The target is a cold-shock protein from a Deltaproteobacteria bacterium.

Target sequence: MNDVAPPVTAAADDPRSRFYQGTILRLYSGSRSGLVRTGSGRDVPFAMSDVRLLGTDRGFAALREGMQVGFDLGWTSRGRRVTTIRLFD

Starting antibody Fv, numbered sequentially along each chain: VH: EVQLVESGGGLVRPGRSLRLSCTVSGFTLSNYAMSWVRQAPGKGLEWISFIKSKLRGETKEYAASVKGRFTISRDDSKNIAYLQMNSLKTEDTAVYYCTRWNGETDPNNDDSAMDVWGQGTTVTVSS VL: DIQMTQSPSSLSASVGDRVTITCRTSQDVNDYLAWYQQKPGKAPKLLIFDATKLHTGVPSRFSGSGSGTVFTLTISSLQPEDFAAYYCQQLYFLPPTFGQGTRLEIK

Predicted structure:
């Protein structure tokens, strides 16, 4: 068996392709909240009570300022917020 | 040229259904969130529905006035977005615009405004 | 729903005038505010997004200002093609509601 073409994978199933890419700008440990900076420079707040955190089982403790994350926005009663954070490692 | 073209409007009686289509050209539909906005004769603008791109989970939102009766959808392979309108009421009479939200392939700019609008299709619900 | 109130509801002005239209929101919408122009019989066009940012291709005589609950659209030197209806929209809360509109007419 001298070659195998890589399987055709759907790009839509790649975890990175399902998320906006951003940076953890600030973390506030007392309130378990923070800010994600988008690529356009908008700072969007999150609180862990509103966030589904993916790619870790350590919760808020896994987050670090400067960390590159996947994220998504959602409509909340407090306005536009980060509602998903995905760690890739 | 970026373009949105709505079709499927017409005169229908209350309680009936209608499906609007929004055919896009000049951009890749799968990269963009889309909305429908309506304008009753002589009135202002009312946002009625939103659908995220497939890459962002394709989540849908509706105004309370249409929730449960209208369904937004998309077929990215055909470059068409849809609005299925069931149980139409006389207060649904309006020009219906499909709209694109800003944020091309740059993932950071979506959802801050509706940057492209079609010319609209008229729906008249009358006995 | 967030209430959006534009003032004035209508105004008459002459070519060359400076025109200001105000949009007030019932709650703080941060900078998630857009302005649109709609000419009779036509679809709206985006002018301003994120409260202050000029959309590509929009003439520089248009500007937006404000944050929070009070926002303004300014046309620094009115041109004949600027006679239209103008709408603000907040995009911070669901549903993303529009103001009632301002009709700008030629004097």
């Amino acid at each position: 068996m001298n070659d195998v073409a890589p399987p055709v994978t759907a790009a839509a199933d790649d975890p990175r392709s399902r998320f906006y890419q951003g940076t953890i700008l600030r973390l506030y440990s007392g309130s378990r909240s923070g800010l994600v900076r988008t690529g356009s420079g908008r700072d969007v707040p999150f609180a862990m009570s509103d966030v589904r955190l993916l790619g870790t089982d350590r919760g808020f403790a896994a987050l670090r300022e400067g960390m590159q994350v996947g994220f998504d926005l959602g409509w909340t009663s407090r306005g536009r917020r980060v509602t998903t954070i995905r760690l890739f490692d | 040229e970026v373009q949105l073209v709505e079709s499927g409007g017409g005169l229908v009686r209350p309680g009936r259904s209608l499906r609007l289509s929004c055919t896009v050209s000049g951009f890749t539909l799968s990269n963009y969130a889309m909305s429908w906005v309506r304008q009753a004769p002589g009135k202002g603008l009312e946002w009625i529905s939103f659908i995220k791109s497939k890459l962002r989970g394709e989540t849908k939102e509706y105004a309370a006035s249409v929730k449960g009766r209208f369904t937004i959808s998309r077929d990215d392979s055909k470059n068409i977005a849809y609005l299925q309108m069931n149980s139409l009421k006389t207060e649904d009479t309006a020009v219906y615009y499909c709209t694109r939200w800003n944020g091309e392939t740059d993932p950071n700019n979506d959802d801050s405004a509706m940057d492209v609008w079609g010319q609209g299709t008229t729906v008249t619900v009358s006995s | 729903d967030i209430q959006m109130t534009q003032s004035p509801s209508s105004l008459s002005a002459s070519v060359g005038d400076r025109v200001t239209i105000t949009c007030r929101t019932s709650q703080d919408v941060n900078d998630y505010l857009a302005w649109y122009q709609q000419k009779p019989g036509k679809a709206p066009k985006l002018l301003i997004f994120d409260a202050t940012k000029l959309h590509t291709g929009v003439p520089s005589r248009f500007s937006g200002s404000g944050s929070g609950t009070v926002f303004t659209l300014t046309i620094s030197s009115l041109q004949p093609e600027d006679f239209a209806a103008y709408y603000c929209q907040q995009l911070y809360f669901l549903p993303p509601t529009f103001g009632q509109g301002t009709r700008l007419e030629i004097k």

The structures described here are computational predictions, and each outcome was calculated from the modelled interface rather than measured.

## Step 1: heavy L55I + R56S

In CDR-H2, heavy L55 grazed target R18, while heavy R56 lay against target Y20. Changing them to isoleucine and serine made no appreciable difference in silico, so the starting design stayed. The isoleucine made fuller contact with target R18, but the serine left Y20 and only brushed D72. A small gain may have offset a small loss.

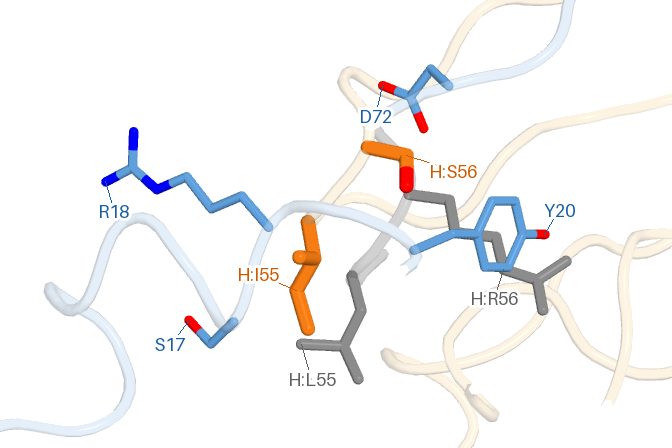
Heavy L55I + R56S with target S17, R18, Y20 and D72, showing old side chains in gray, new ones in orange and target residues in blue. Dashes in these pictures mark polar contacts in a single prediction; the text goes by what most predictions agree on, which may be fewer bonds.

## Step 2: heavy N108T

Heavy N108, in CDR-H3, rested against target S40. Threonine was expected neither to help nor to hurt, and was not kept. It met target G39 in a shifted pose, where heavy R56 reached target R18 and heavy K52 lost its salt bridge to target D72. The two arrangements appear to have been roughly equivalent.

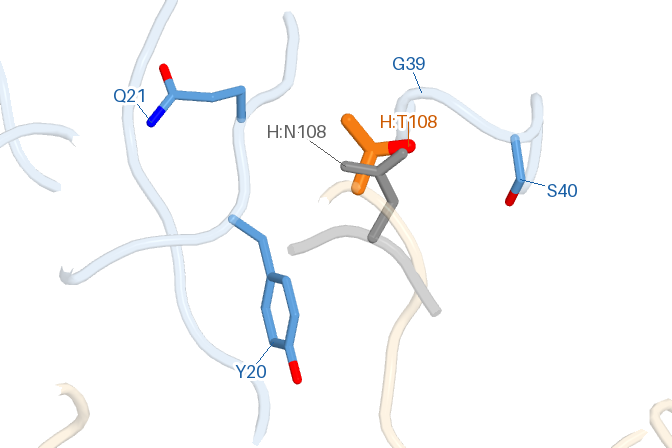
Heavy N108T with target Y20, Q21, G39 and S40, the old binder superimposed on the new pose.

## Step 3: light F93S

The ring of light F93, in CDR-L3, covered the target loop at R78 and G79. With serine there, the design underperformed in silico and was dropped. The serine hydrogen-bonded to the backbone of target G79, and its neighbours, light Y92 and L94, gained backbone hydrogen bonds to target W75 and T76. However, light Y92 stopped leaning on target R80. The new polar contacts apparently could not repay the lost packing.

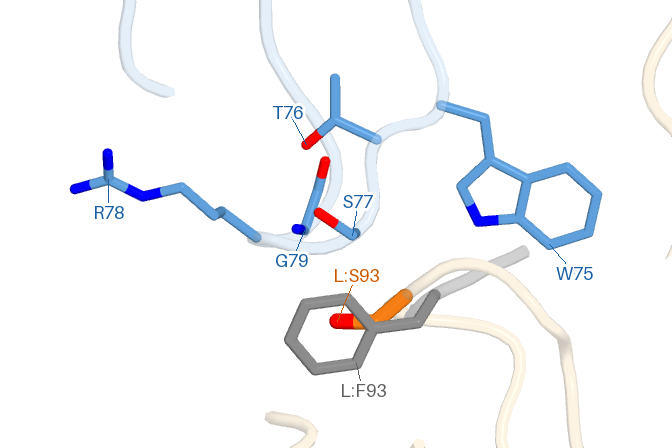
Light F93S beside target residues W75 to G79.

## Step 4: heavy N108Y + light L91F

Aromatic rings replaced heavy N108, which touched target S40, and light L91 in CDR-L3, whose backbone hydrogen-bonded to target R80. The pair performed on a par with the starting design in silico and was set aside. The pose moved, leaving the tyrosine only skimming target Y20. Light F91 made a backbone hydrogen bond to target W75, and light P96 settled against that tryptophan. Both rings seem to have been accommodated without finding much to grip.

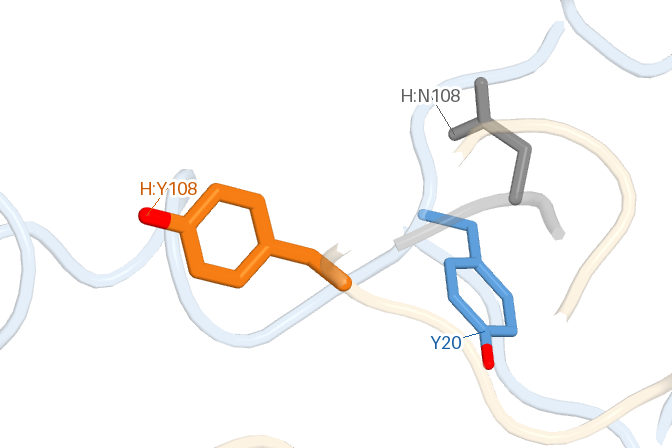
Heavy N108Y near target Y20, the old binder superimposed on the new pose.

## Step 5: light Y32E + F93E

Light Y32, in CDR-L1, lay against target R42 and R80 and hydrogen-bonded to R42, while light F93 covered target R78 and G79. Turning both into glutamate was expected to hurt badly, and the pair was rejected. The complex could not be modelled reliably, so there were no new contacts to interpret. Acids might look suited to these arginines, but losing two broad aromatic surfaces probably outweighed any attraction.

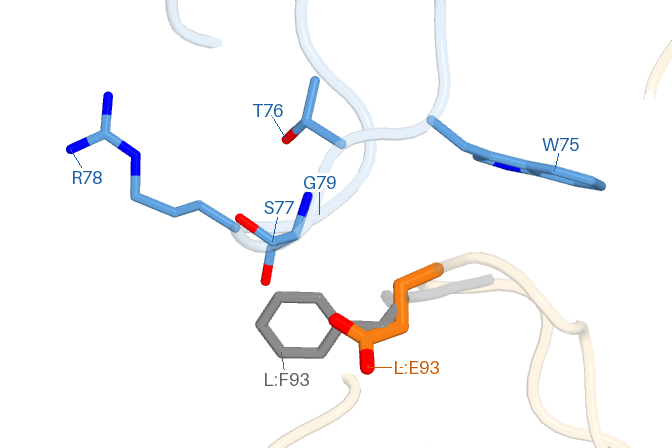
Light F93E with target residues W75 to G79.

## Step 6: heavy D111G

Heavy D111, in CDR-H3, hydrogen-bonded to target R80 through its backbone. Removing the side chain left the predicted performance essentially unchanged, and the starting design remained the best design so far. Glycine made the same bond, which likely explains the tolerance. Light L91 lost its own backbone bond to target R80 at no evident cost.

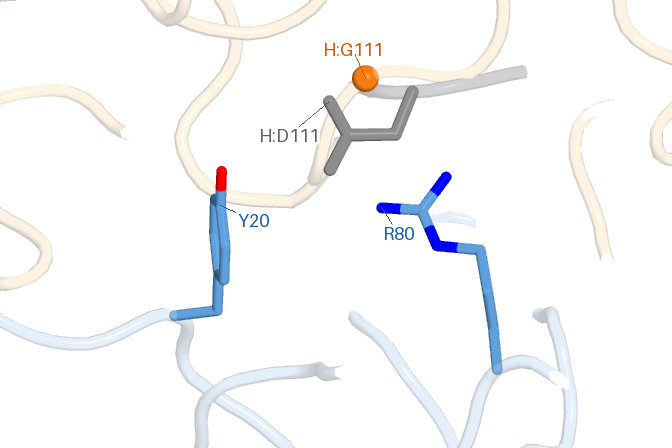
Heavy D111G with target Y20 and R80.

## Step 7: heavy R56S + light F93S

This step combined two serine mutations seen earlier, at heavy R56, against target Y20, and light F93, against target R78 and G79. The combination underperformed in silico and was discarded. As before, heavy S56 only grazed target D72 and light S93 bonded to the backbone of target G79, while light P96 gained contact with target W75. Steps 1 and 3 point to the missing phenylalanine as the likelier cause.

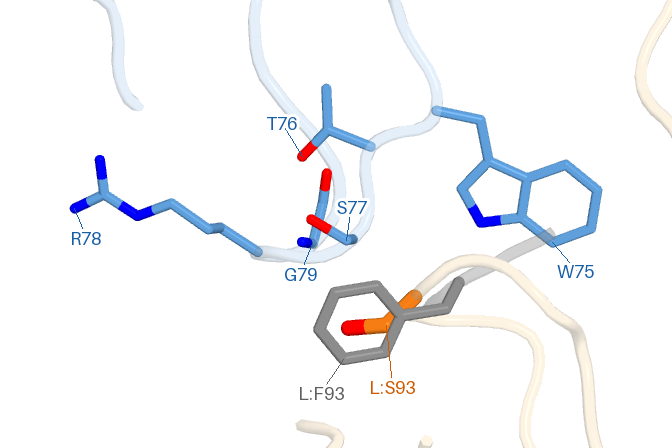
Light F93S, one of the paired mutations, with target residues W75 to G79.

## Step 8: heavy S112L

Heavy S112, in CDR-H3, made only glancing contact with target R42. The leucine variant outperformed the starting design in silico and became the best design so far. In a shifted pose, the leucine lay against target R80, and heavy D110 gained a hydrogen bond to target T38. Heavy D111 and light L91 both lost their backbone bonds to target R80. Arginine has a long aliphatic stem, and giving it a nonpolar neighbour plausibly helped to outweigh those losses.

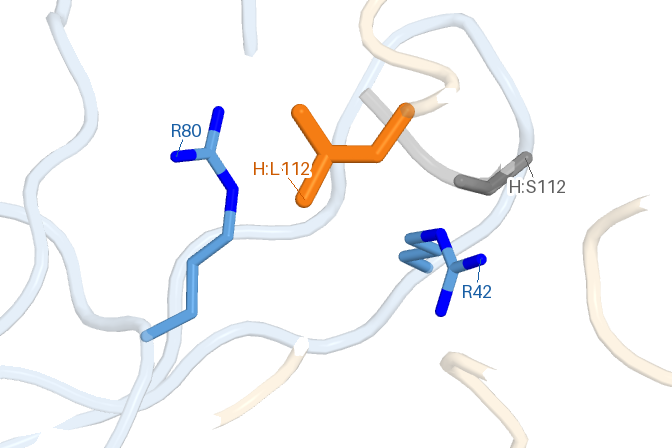
Heavy S112L with target R42 and R80.

## Step 9: light F93S

With heavy L112 in place, light F93 still covered target R78 and G79, and was again changed to serine. This time the mutation was expected to hurt severely, and it was not kept. The serine made only faint contact with target W75, T76 and G79, without its earlier hydrogen bond. Light Y92 lost its packing against target R80, and heavy K52 its salt bridge to target D72. The larger penalty may reflect losing the ring with nothing in return.

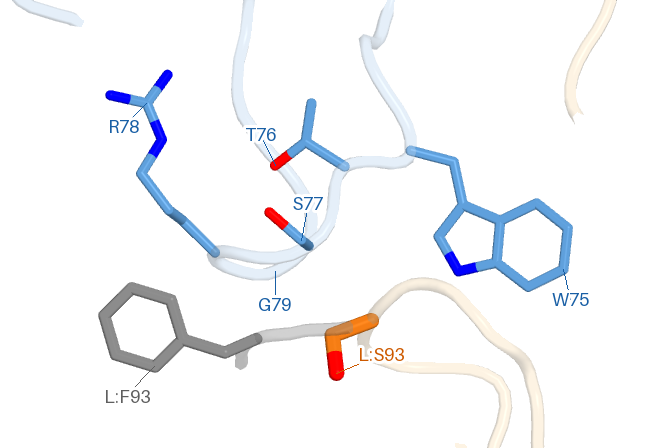
Light F93S in the heavy L112 design, with target residues W75 to G79.

## Step 10: heavy K52L

Heavy K52, in CDR-H2, formed a salt bridge with target D72 and a hydrogen bond to the backbone of target L73. Leucine was expected to help, and was carried forward alongside heavy L112. It merely brushed target W75, and the gains appeared elsewhere. Heavy L112 reached target W75, heavy D110 paired with target R42, and heavy L55 made a backbone hydrogen bond to target R18. Meanwhile, heavy R56 lost contact with target F19, and heavy D110 with target Y20. The benefit may therefore have come from the surrounding loops resettling.

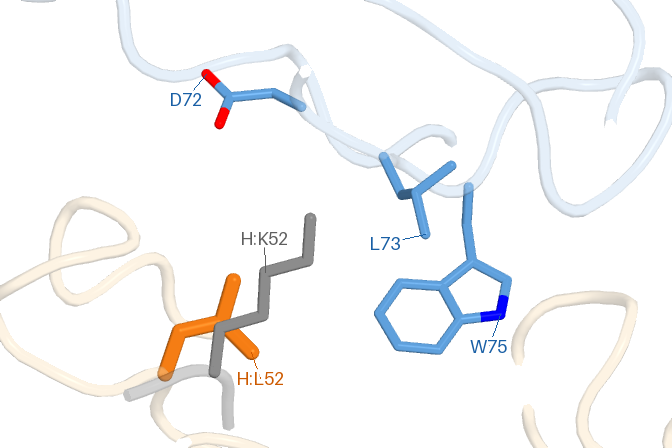
Heavy K52L with target D72, L73 and W75.

## Step 11: light D31Y + Y32N

In CDR-L1, light D31 formed a salt bridge with target R42, and light Y32 rested on target R42 and R80. In silico, the double mutant underperformed the best design so far and was dropped. The new tyrosine lay against target R42, but the asparagine hardly reached R80. Although light D50 gained a backbone bond to target R42, the positive charge of light K53 now sat near that arginine, and heavy-chain hydrogen bonds to target R18, T38 and S40 disappeared. Moving the ring along one position apparently could not replace the original pairing of acid and aromatic.

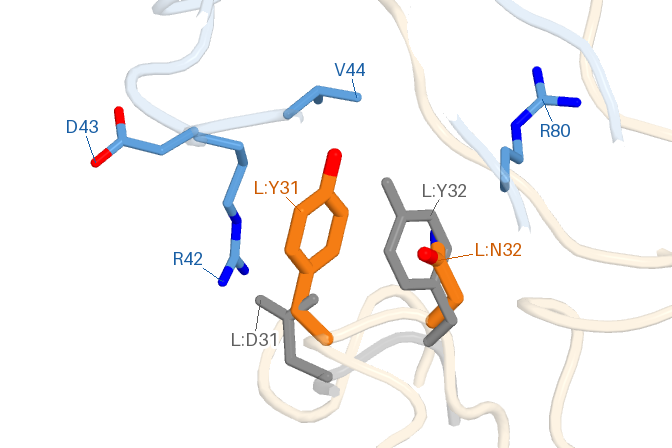
Light D31Y + Y32N with target R42, D43, V44 and R80.

## Step 12: light L91N

By now the backbone of light L91 hydrogen-bonded to target W75. Asparagine underperformed by a wide margin in silico, so leucine stayed. The new residue touched target W75 and made backbone bonds to both W75 and R80, while light Y32 and L94 also gained hydrogen bonds. But heavy L112 came away from target W75 and R80, and heavy D110 lost its salt bridge to target R42. Since phenylalanine was tolerated in step 4, a hydrophobic residue here may support the neighbouring CDR-H3.

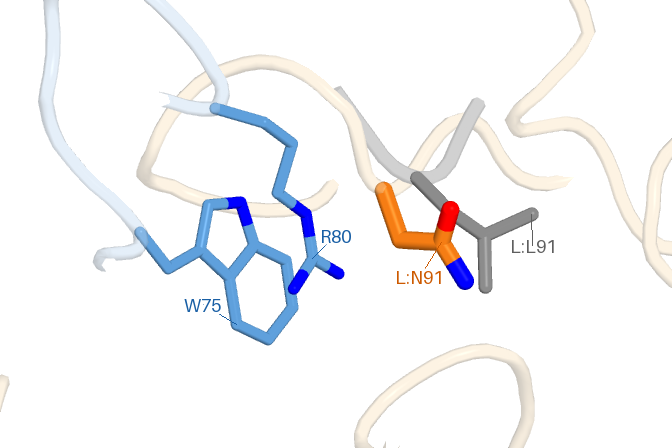
Light L91N with target W75 and R80.

## Step 13: heavy L52R + light P96L

Heavy L52 only skimmed target W75, and light P96, in CDR-L3, had no consistent contact with the target. Together, arginine and leucine outperformed the best design so far in silico, and both were kept. Heavy R52 restored the salt bridge to target D72, and light L96 nestled against target W75. Heavy R56 regained target F19, while heavy D110 regained target Y20 and bonded to the S40 backbone, giving up its salt bridge to R42. Heavy W101 and N108 lost contact with target W75 and G79, respectively. Having both the charge pair and a new hydrophobic contact plausibly helped, but neither mutation was tested alone.

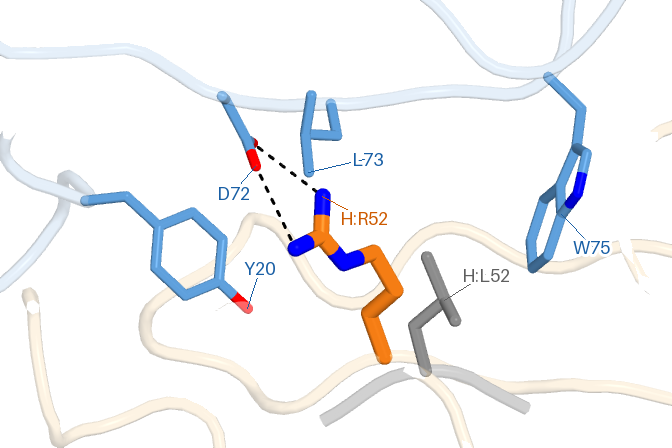
Heavy L52R with target Y20, D72, L73 and W75.

## Step 14: light Y32D

Light Y32 still lay across target R42 and R80. Swapping it for aspartate was expected to hurt, and the tyrosine was retained. The aspartate formed a salt bridge with target R42, but light D31 lost its own, and heavy D110 lost its bond to the backbone of target S40. One acid seems simply to have displaced another at the price of the ring, consistent with steps 5 and 11.

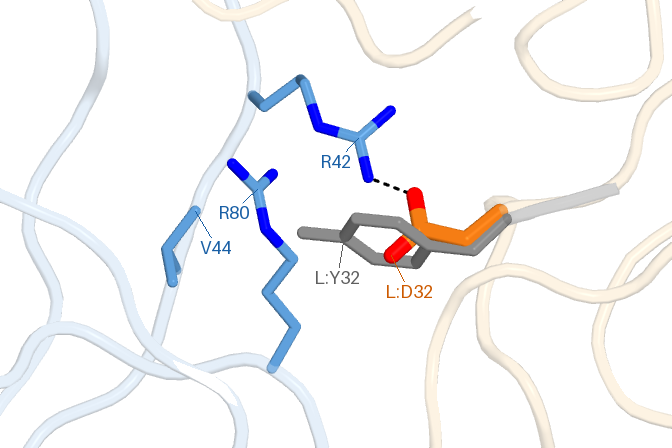
Light Y32D with target R42, V44 and R80.

## Step 15: heavy G103P

Heavy G103, in CDR-H3, made no lasting contact with the target. Proline was about neutral in silico and was not adopted. It found no steady contact either, which suggests that the loop tolerated a stiffer residue here without profiting from it.

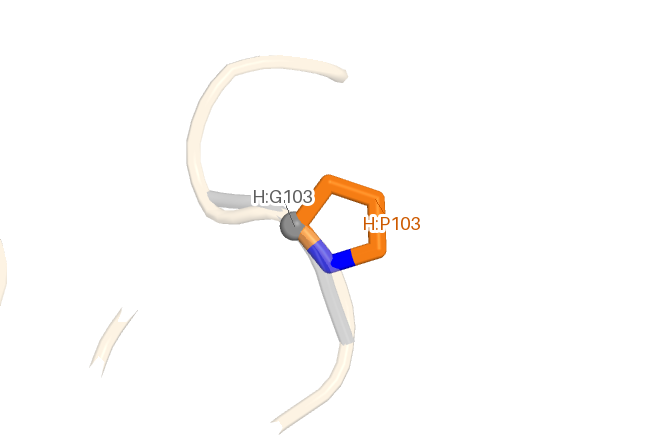
Heavy G103P, with no target residue near enough to be shown.

## Step 16: light D31P + L91F

Light D31 was salt-bridged to target R42, and the backbone of light L91 bonded to target W75. The design with proline and phenylalanine underperformed in silico and was rejected. The phenylalanine preserved the backbone bond, whereas the proline scarcely reached target R42. Heavy D110 and D111 both paired with that arginine instead, and heavy D110 let go of the target S40 backbone. Given steps 4 and 11, losing light D31 is the likelier cause, though it was never mutated alone.

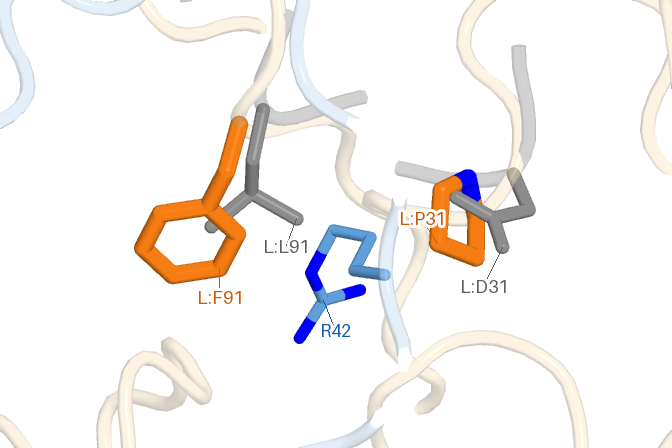
Light D31P + L91F with target R42.

## The final design and what the target favors

The best design overall came from step 13 and far outperformed the start in silico, with a confidently predicted interface. Its net mutations were heavy K52R + heavy S112L + light P96L.

Final sequence: VH: EVQLVESGGGLVRPGRSLRLSCTVSGFTLSNYAMSWVRQAPGKGLEWISFIRSKLRGETKEYAASVKGRFTISRDDSKNIAYLQMNSLKTEDTAVYYCTRWNGETDPNNDDLAMDVWGQGTTVTVSS VL: DIQMTQSPSSLSASVGDRVTITCRTSQDVNDYLAWYQQKPGKAPKLLIFDATKLHTGVPSRFSGSGSGTVFTLTISSLQPEDFAAYYCQQLYFLPLTFGQGTRLEIK

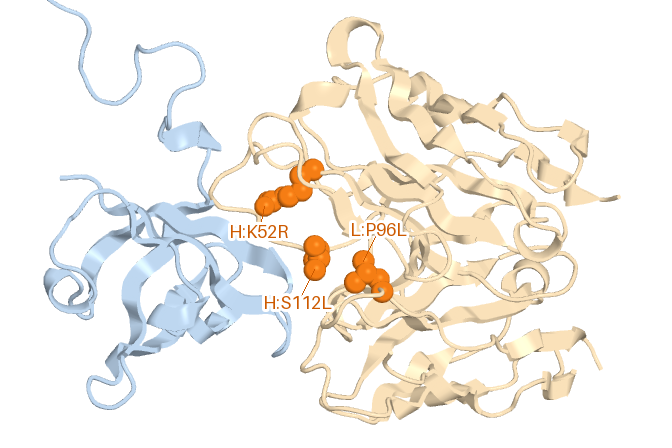
The final complex, with the target in pale blue, the binder in pale orange and the side chains that differ from the start as orange spheres.

The predictions favor a hydrophobic cluster around target W75, supplied by heavy F50 and L112 and light L94 and L96, with a nonpolar residue at light 91. They also favor aromatic rings along the target's arginines and the adjoining loop: light Y32 against R42 and R80, light Y92 against G79 and R80, and light F93 against R78 and G79. Leucine at heavy 112 adds further cover for target R80.

Around this core, the favored design places acids at light 31 and 50 to meet target R42. Arginine at heavy 52 pairs with target D72, although that bridge appears dispensable, since leucine outperformed lysine there in silico. Heavy L55, R56 and P107 line target S17 to Q21, and heavy D110 hydrogen-bonds to target T38 and S40. The mutations tried at heavy 103, 108 and 111, and the pair at heavy 55 and 56, made little difference.

The predictions argue against putting small polar or acidic residues in place of light Y32 or F93, against making light 91 polar, and probably against removing the acid at light 31. On this target, extra hydrogen bonds and salt bridges were not expected to pay when they came at the expense of that core packing.